The target was the universal stress protein UspE from Rhodobacterales, or possibly one domain of it: MLPQVNDILFATDLSENANNALRHALSMAQAHDARVHVLHVTEPLTQDAIVTMQLFFQDEASRKKAIKDRHASVKAMLKTNQKDFVKSLSKEEKEAYKRVESVELVDGHPAESILQRAKEFNCGLIVMGTHEHGTGHTFIGTVVKRVLRRSSIPTLVVPHLG

The starting design was a minibinder of 94 residues: MSSEEKFKKLEEELEELIRKFLPFWTEEDMKKIIKAFKNILKRVKKKPISIAEIFFVESVLKAVVEQLEKEKQKDLKKIAEKILKKIRKLIKEN

In silico complex, binder last:
Amino acid sequence: MLPQVNDILFATDLSENANNALRHALSMAQAHDARVHVLHVTEPLTQDAIVTMQLFFQDEASRKKAIKDRHASVKAMLKTNQKDFVKSLSKEEKEAYKRVESVELVDGHPAESILQRAKEFNCGLIVMGTHEHGTGHTFIGTVVKRVLRRSSIPTLVVPHLG
Amino acid sequence: MSSEEKFKKLEEELEELIRKFLPFWTEEDMKKIIKAFKNILKRVKKKPISIAEIFFVESVLKAVVEQLEKEKQKDLKKIAEKILKKIRKLIKEN
């Protein structure tokens, strides 16, 4: 019996290149009659960011507000990114977008969060994009490499459109 | 101006702004902040741009502009606003 794909995790880095990867995720979802879960993972504050925050913001209330504002800004960007993507779709493609079950922002380590959410949604496929290197060649980022190394779920890596 | 040149200029402008905060920081703390921002910008200029770090930089600069307004530091505020505008442009260009 062939494997079934009922849920697809699409991990976005919010770049323009991610839109092409999302088109591929929607195509796969249509072909399998599957749902798409869109995920962006916001990395933890680095030690450099922690030092900066501690020195710039003297009181804890201000530091908590800065963290909350950052999260809200990333969430707004994710929402705008999806809204703009939908506007760029044809009528037929907009019908395929209805297969998007969720659009989620998670704070954490990207590869680990992607794998955890794919497991929690019982996904049969992970879809991720790549990037253009400064020379115009496709670059497979650290997050994609980590997902490929660790995942038991098939991963579709969509090349950068040059 | 190349992307590398624009980023180096942004880095220099941020360092200059940070050094003008001396009344509020020790020399040791100023050095820590300059190092931290240089490391953050180094990671931001790599593709893909770190969304988490560039929005962090934006939030810090917003707070700096507000503080400089309260302290009536018009010249420093203008510098911080120019840098903030450049950061927001980088966010849009992602």

The site centered on a largely helical stretch of the target, running from polar T46 and D48, past A49 and T52, to hydrophobic L55, F56 and F57. The binder laid its second and third helices against this stretch, and the third also reached target R70, S73, V74 and M77. All structures and binding effects here were computed, not measured, and may be mistaken.

The first candidate combined I33F, A52G, S59Y and Q73K. Binder I33, in helix 2, had rested on target L55 and F56. In helix 3, the backbone of A52 had hydrogen-bonded to target R70 and S59 had grazed target A66, while loop residue Q73 had no lasting contact. Together the mutations likely favored complex formation, and all four were kept. F33 added target T52, G52 retained the backbone bond, and Y59 lay against target F57, A66 and D69, hydrogen-bonding to the last. Binder N94 also engaged target S15 and E16, although binder V60 drew back from target F57 and F56. The new rings plausibly filled spare room, but no single mutation could be credited.

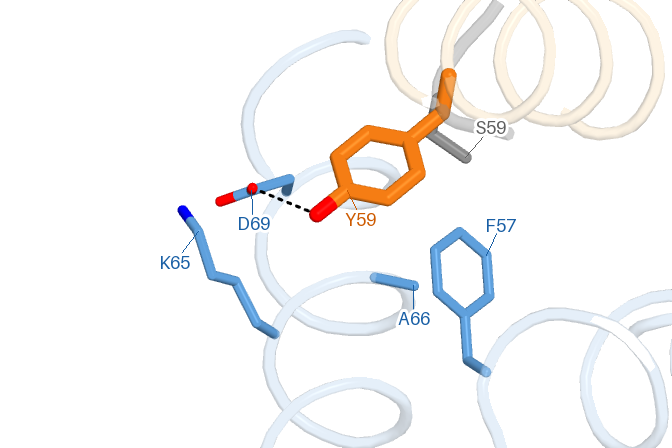
S59Y beside target F57, K65, A66 and D69, with the old side chain gray, the new one orange and the target's residues blue. The close-ups each come from a single predicted structure, whose polar contacts are dashed; the discussion ignores those that don't recur across predictions.

Next came F33Q, N39D, V60L and N94D. Binder F33 had covered target T52, L55 and F56, and N39 in helix 2 had hydrogen-bonded to target D48. Binder V60 had only skimmed the site, and the terminal N94 had held target S15 and E16. This set likely disfavored complex formation strongly and was discarded. No reliable pose emerged. Putting a polar amide on a hydrophobic patch and a carboxylate beside target D48 were both possible causes.

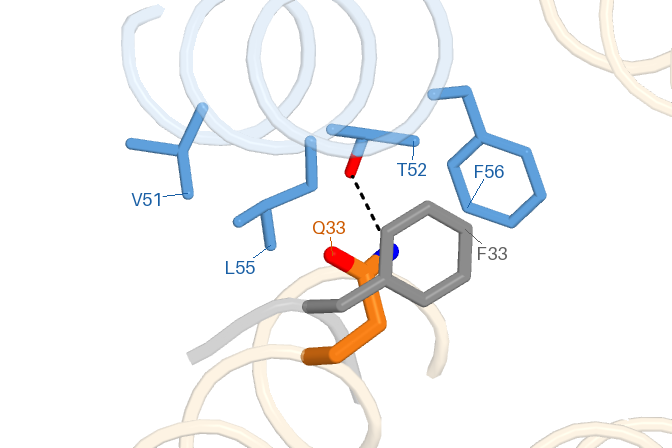
F33Q beside target V51, T52, L55 and F56.

I51F altered a helix 3 residue that had nestled against target L14, V74 and M77. Engineered into the best design so far, it was predicted to loosen binding, so isoleucine stayed. The phenylalanine still met target L14 and M77 but lost V74, suggesting that a flat ring fitted this surface less well than a branched aliphatic chain.

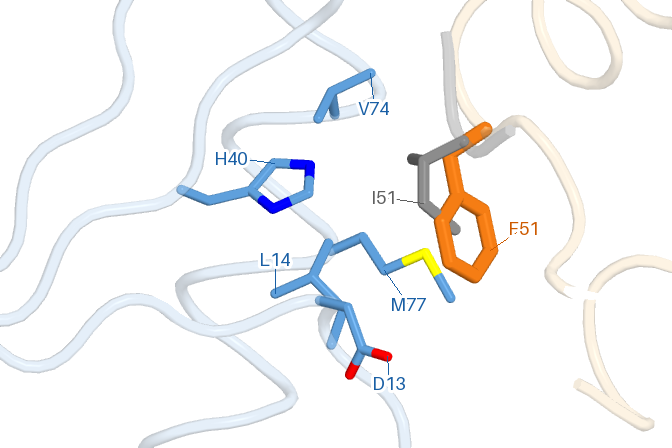
I51F among target L14, H40, V74 and M77.

F24R changed a binder loop residue with no persistent partner on the target. After this mutation the binder was expected to bind more loosely, and F24 was retained. The arginine found no partner either, and binder N94 lost its hold on target S15 and E16. Local contacts did not explain the result, which may have been indirect.

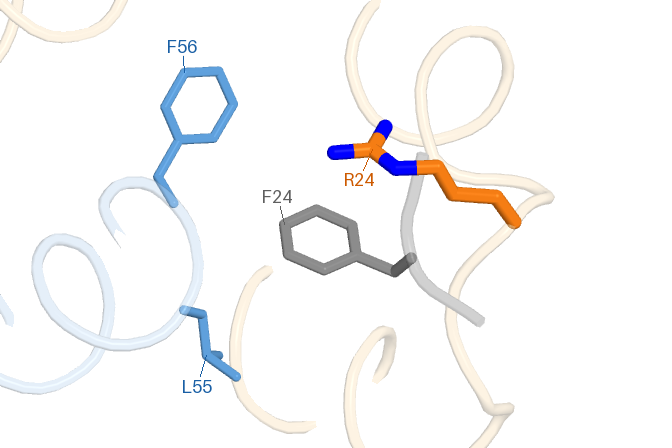
F24R with target L55 and F56.

I40F placed a ring in helix 2, where isoleucine had lain against target D48 and A49. In the prediction it seemed to hurt binding severely, and it was dropped. The binder could no longer be placed with confidence, perhaps because a broad, rigid side chain could not fit where the two proteins approached so closely.

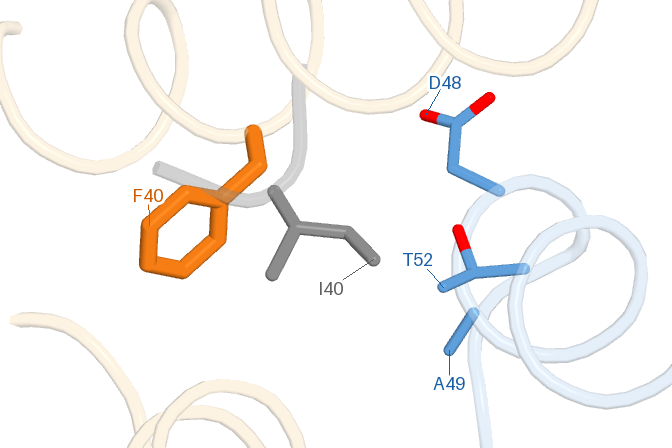
I40F facing target D48, A49 and T52.

F56R replaced the binder's helix 3 phenylalanine that had sat among target L45, A49, T52 and M53. The variant was modelled as a far weaker binder than the best design so far and was set aside. It gave no trustworthy complex. Arginine would presumably have buried a charge in a mostly nonpolar hollow while giving up the packing of the ring.

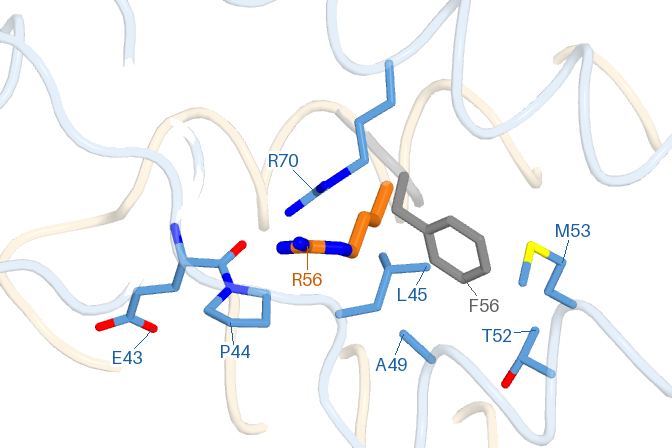
F56R, laid onto the earlier design's pose, among target L45, A49, T52, M53 and R70.

I40M returned to the binder isoleucine facing target D48 and A49. The variant's affinity was estimated to be higher than that of the best design so far, and the mutation was carried forward. Methionine preserved both contacts and extended to target T52. Its unbranched, flexible chain could probably follow a narrow space that isoleucine underfilled and phenylalanine could not enter. Since all three are hydrophobic, shape appeared to make the difference.

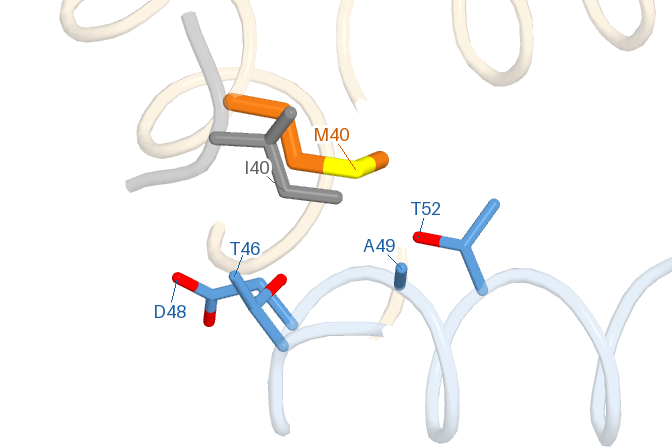
I40M facing target T46, D48, A49 and T52.

G52D added a side chain to helix 3 where glycine had offered only a backbone hydrogen bond to target R70. The mutation likely disfavored complex formation, and glycine remained. Yet the aspartate kept that bond, touched target T42, and formed hydrogen bonds to target H40 and the backbone of E43. Stripping water from a carboxylate, close to an acidic target residue, may have cost more than the new bonds repaid.

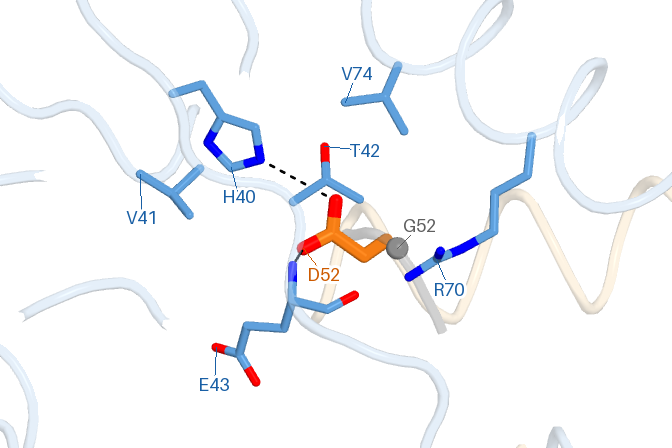
G52D near target H40, T42, E43 and R70.

Another candidate joined two reversions, F33I and G52A, to Y59E and N94S. Binder F33 had contacted target T52, L55 and F56, and G52 had bonded to target R70. Binder Y59 had spanned target F57, A66 and D69, while N94 had engaged target L14, S15 and E16. The combination was predicted to loosen binding greatly and was rejected. Its pose was too uncertain to read. Glutamate in place of a ring beside target D69 was a reasonable suspect, though the effects could not be separated.

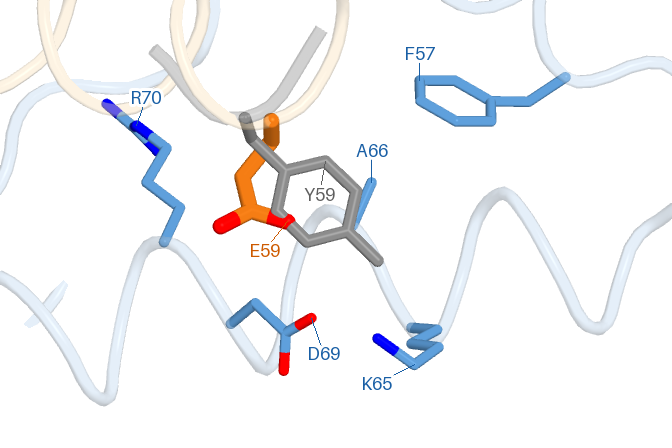
Y59E beside target F57, K65, A66, D69 and R70.

W25H, M40G, R43Y and A63G were then tried together. Binder loop residue W25 had leaned on target L55 and F56, and M40 on target D48, A49 and T52. R43 in helix 2 had made a hydrogen bond to target T46 and a salt bridge to D48, and A63 in helix 3 had met target F56 and F57. The resulting binder was expected to bind much more loosely and was not kept. H25 and G40 had no stable contacts, Y43 and G63 merely brushed the target, and binder F55 shifted from target V74 and M77 to D69 and R70. Lost packing, the missing salt bridge and two helix-weakening glycines could all have contributed.

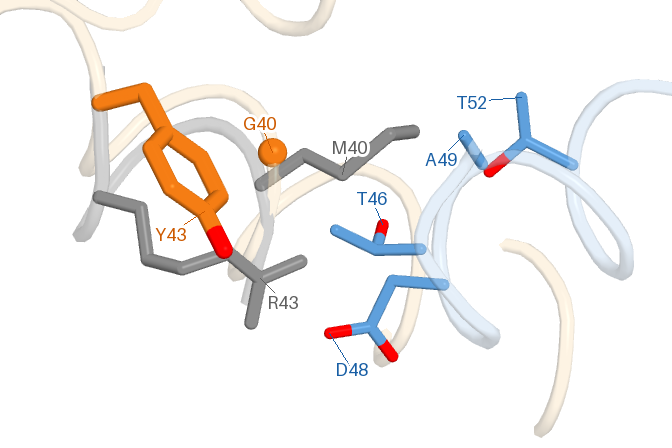
M40G and R43Y facing target T46, D48, A49 and T52.

N39W exchanged the helix 2 asparagine that had touched and hydrogen-bonded to target D48. In the model it seemed to harm binding greatly, so N39 stayed. No dependable arrangement of the two proteins was found. A bulky indole was probably a poor substitute for a small amide at this charged part of the site.

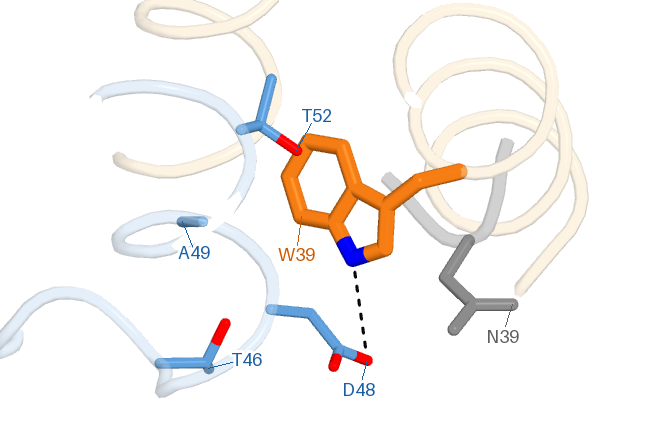
N39W near target T46, D48, A49 and T52.

The following candidate carried W25M, R43Y, Y59W and A63F. Binder W25 and A63 had flanked the target's L55 to F57 patch, R43 had bonded to target T46 and D48, and Y59 had reached from target F57 to D69. This variant was computed to be a much weaker binder than the best design so far and was abandoned. With no credible pose, crowding by the larger rings and removal of the salt bridge remained conjectures. R43Y had now appeared in two unfavorable sets, but never alone.

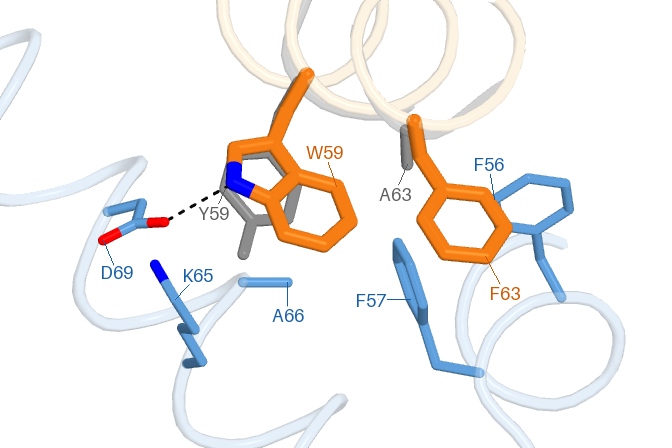
Y59W and A63F beside target F56, F57, K65, A66 and D69.

W25L shrank the binder loop residue that had rested on target L55 and F56. The estimated affinity rose above that of the best design so far, and leucine was adopted. L25 itself made only glancing contact with target L55 and Q58. However, binder F21 and V60 now closed onto target F56, while binder A63 lost target F57. Removing the large indole may have let neighboring side chains settle around the target's F56 ring.

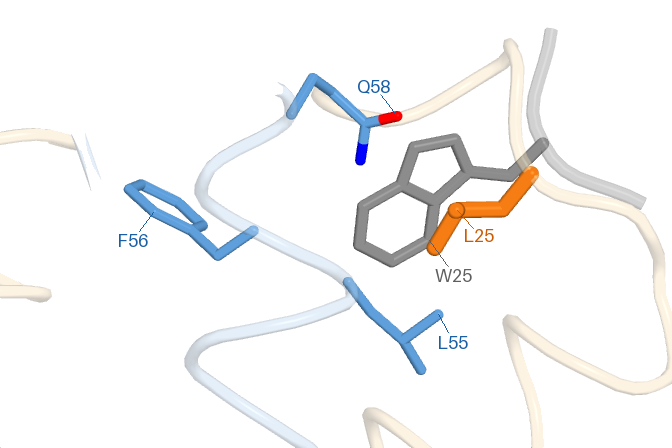
W25L near target L55, F56 and Q58.

A36N, G52W, F55L and N94H formed another set. Binder A36 in helix 2 had abutted target D48 and V51, and G52 had bonded to target R70. Binder F55 in helix 3 had covered target S73, V74 and M77, and N94 had held target L14 through E16. These mutations likely disfavored complex formation heavily, and none was retained. The binding geometry was left unresolved. Enlarging two small interface residues might have pushed the proteins apart, although the other changes could also have mattered.

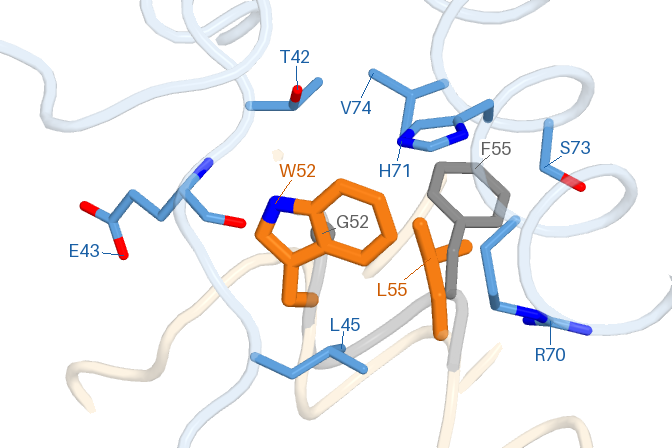
G52W and F55L among target T42, E43, L45, R70, S73 and V74.

D29Y changed a helix 2 aspartate that had lain against target L55. Introduced into the best design so far, it was predicted to loosen binding, and aspartate was kept. Tyrosine touched the same leucine and gained no other partner, so the contacts offered no explanation for the loss.

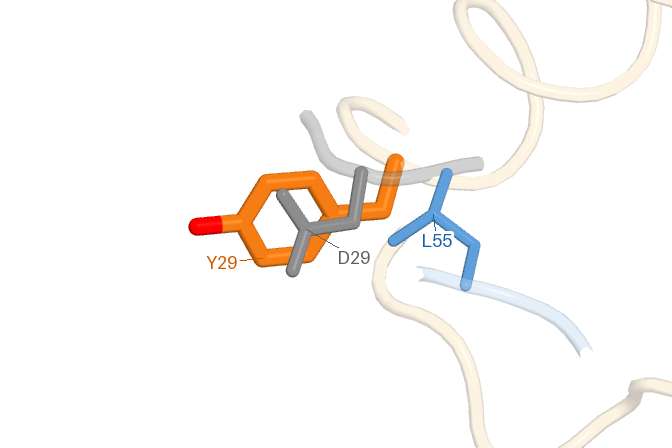
D29Y beside target L55.

The best design overall was the W25L candidate, which also carried F33, M40, G52, Y59 and K73 from earlier mutations. It had a confidently modelled interface and was predicted to bind far better than the starting design. Its sequence was: MSSEEKFKKLEEELEELIRKFLPFLTEEDMKKFIKAFKNMLKRVKKKPISIGEIFFVEYVLKAVVEQLEKEKKKDLKKIAEKILKKIRKLIKEN

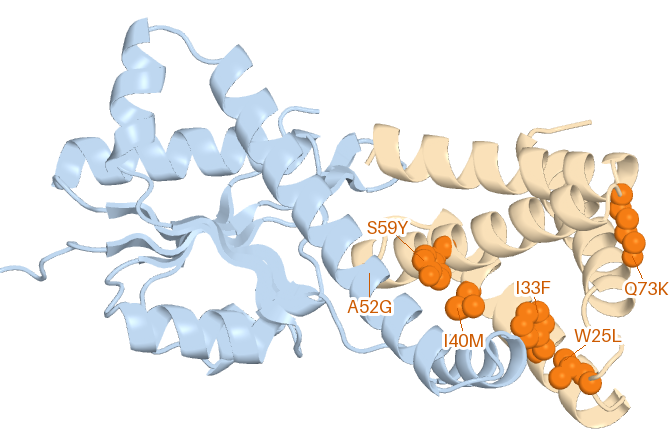
The whole final complex, with the target pale blue, the binder pale orange and the side chains that differ from the start as orange spheres.

Taken together, the predictions favored a hydrophobic binder face with closely matched shapes. Single mutations supported phenylalanine at binder position 56 for the hollow around target L45 and M53, flexible methionine at 40 against target A49 and T52, and isoleucine at 51 against target V74 and M77. Near target L55 and F56, they favored leucine over tryptophan at binder position 25, along with retention of F24 and D29. Aromatic residues at 33 and 59 and glycine at 52 belonged to the favored design, but were gained only as a group.

At the polar edge formed by target T46 and D48, the predictions favored a small amide at binder position 39 and, on less direct evidence, a salt-bridging arginine at 43. They argued against large rings at binder positions 39, 40 and 51, a positive charge at 56, and a carboxylate at 52, even when it added hydrogen bonds.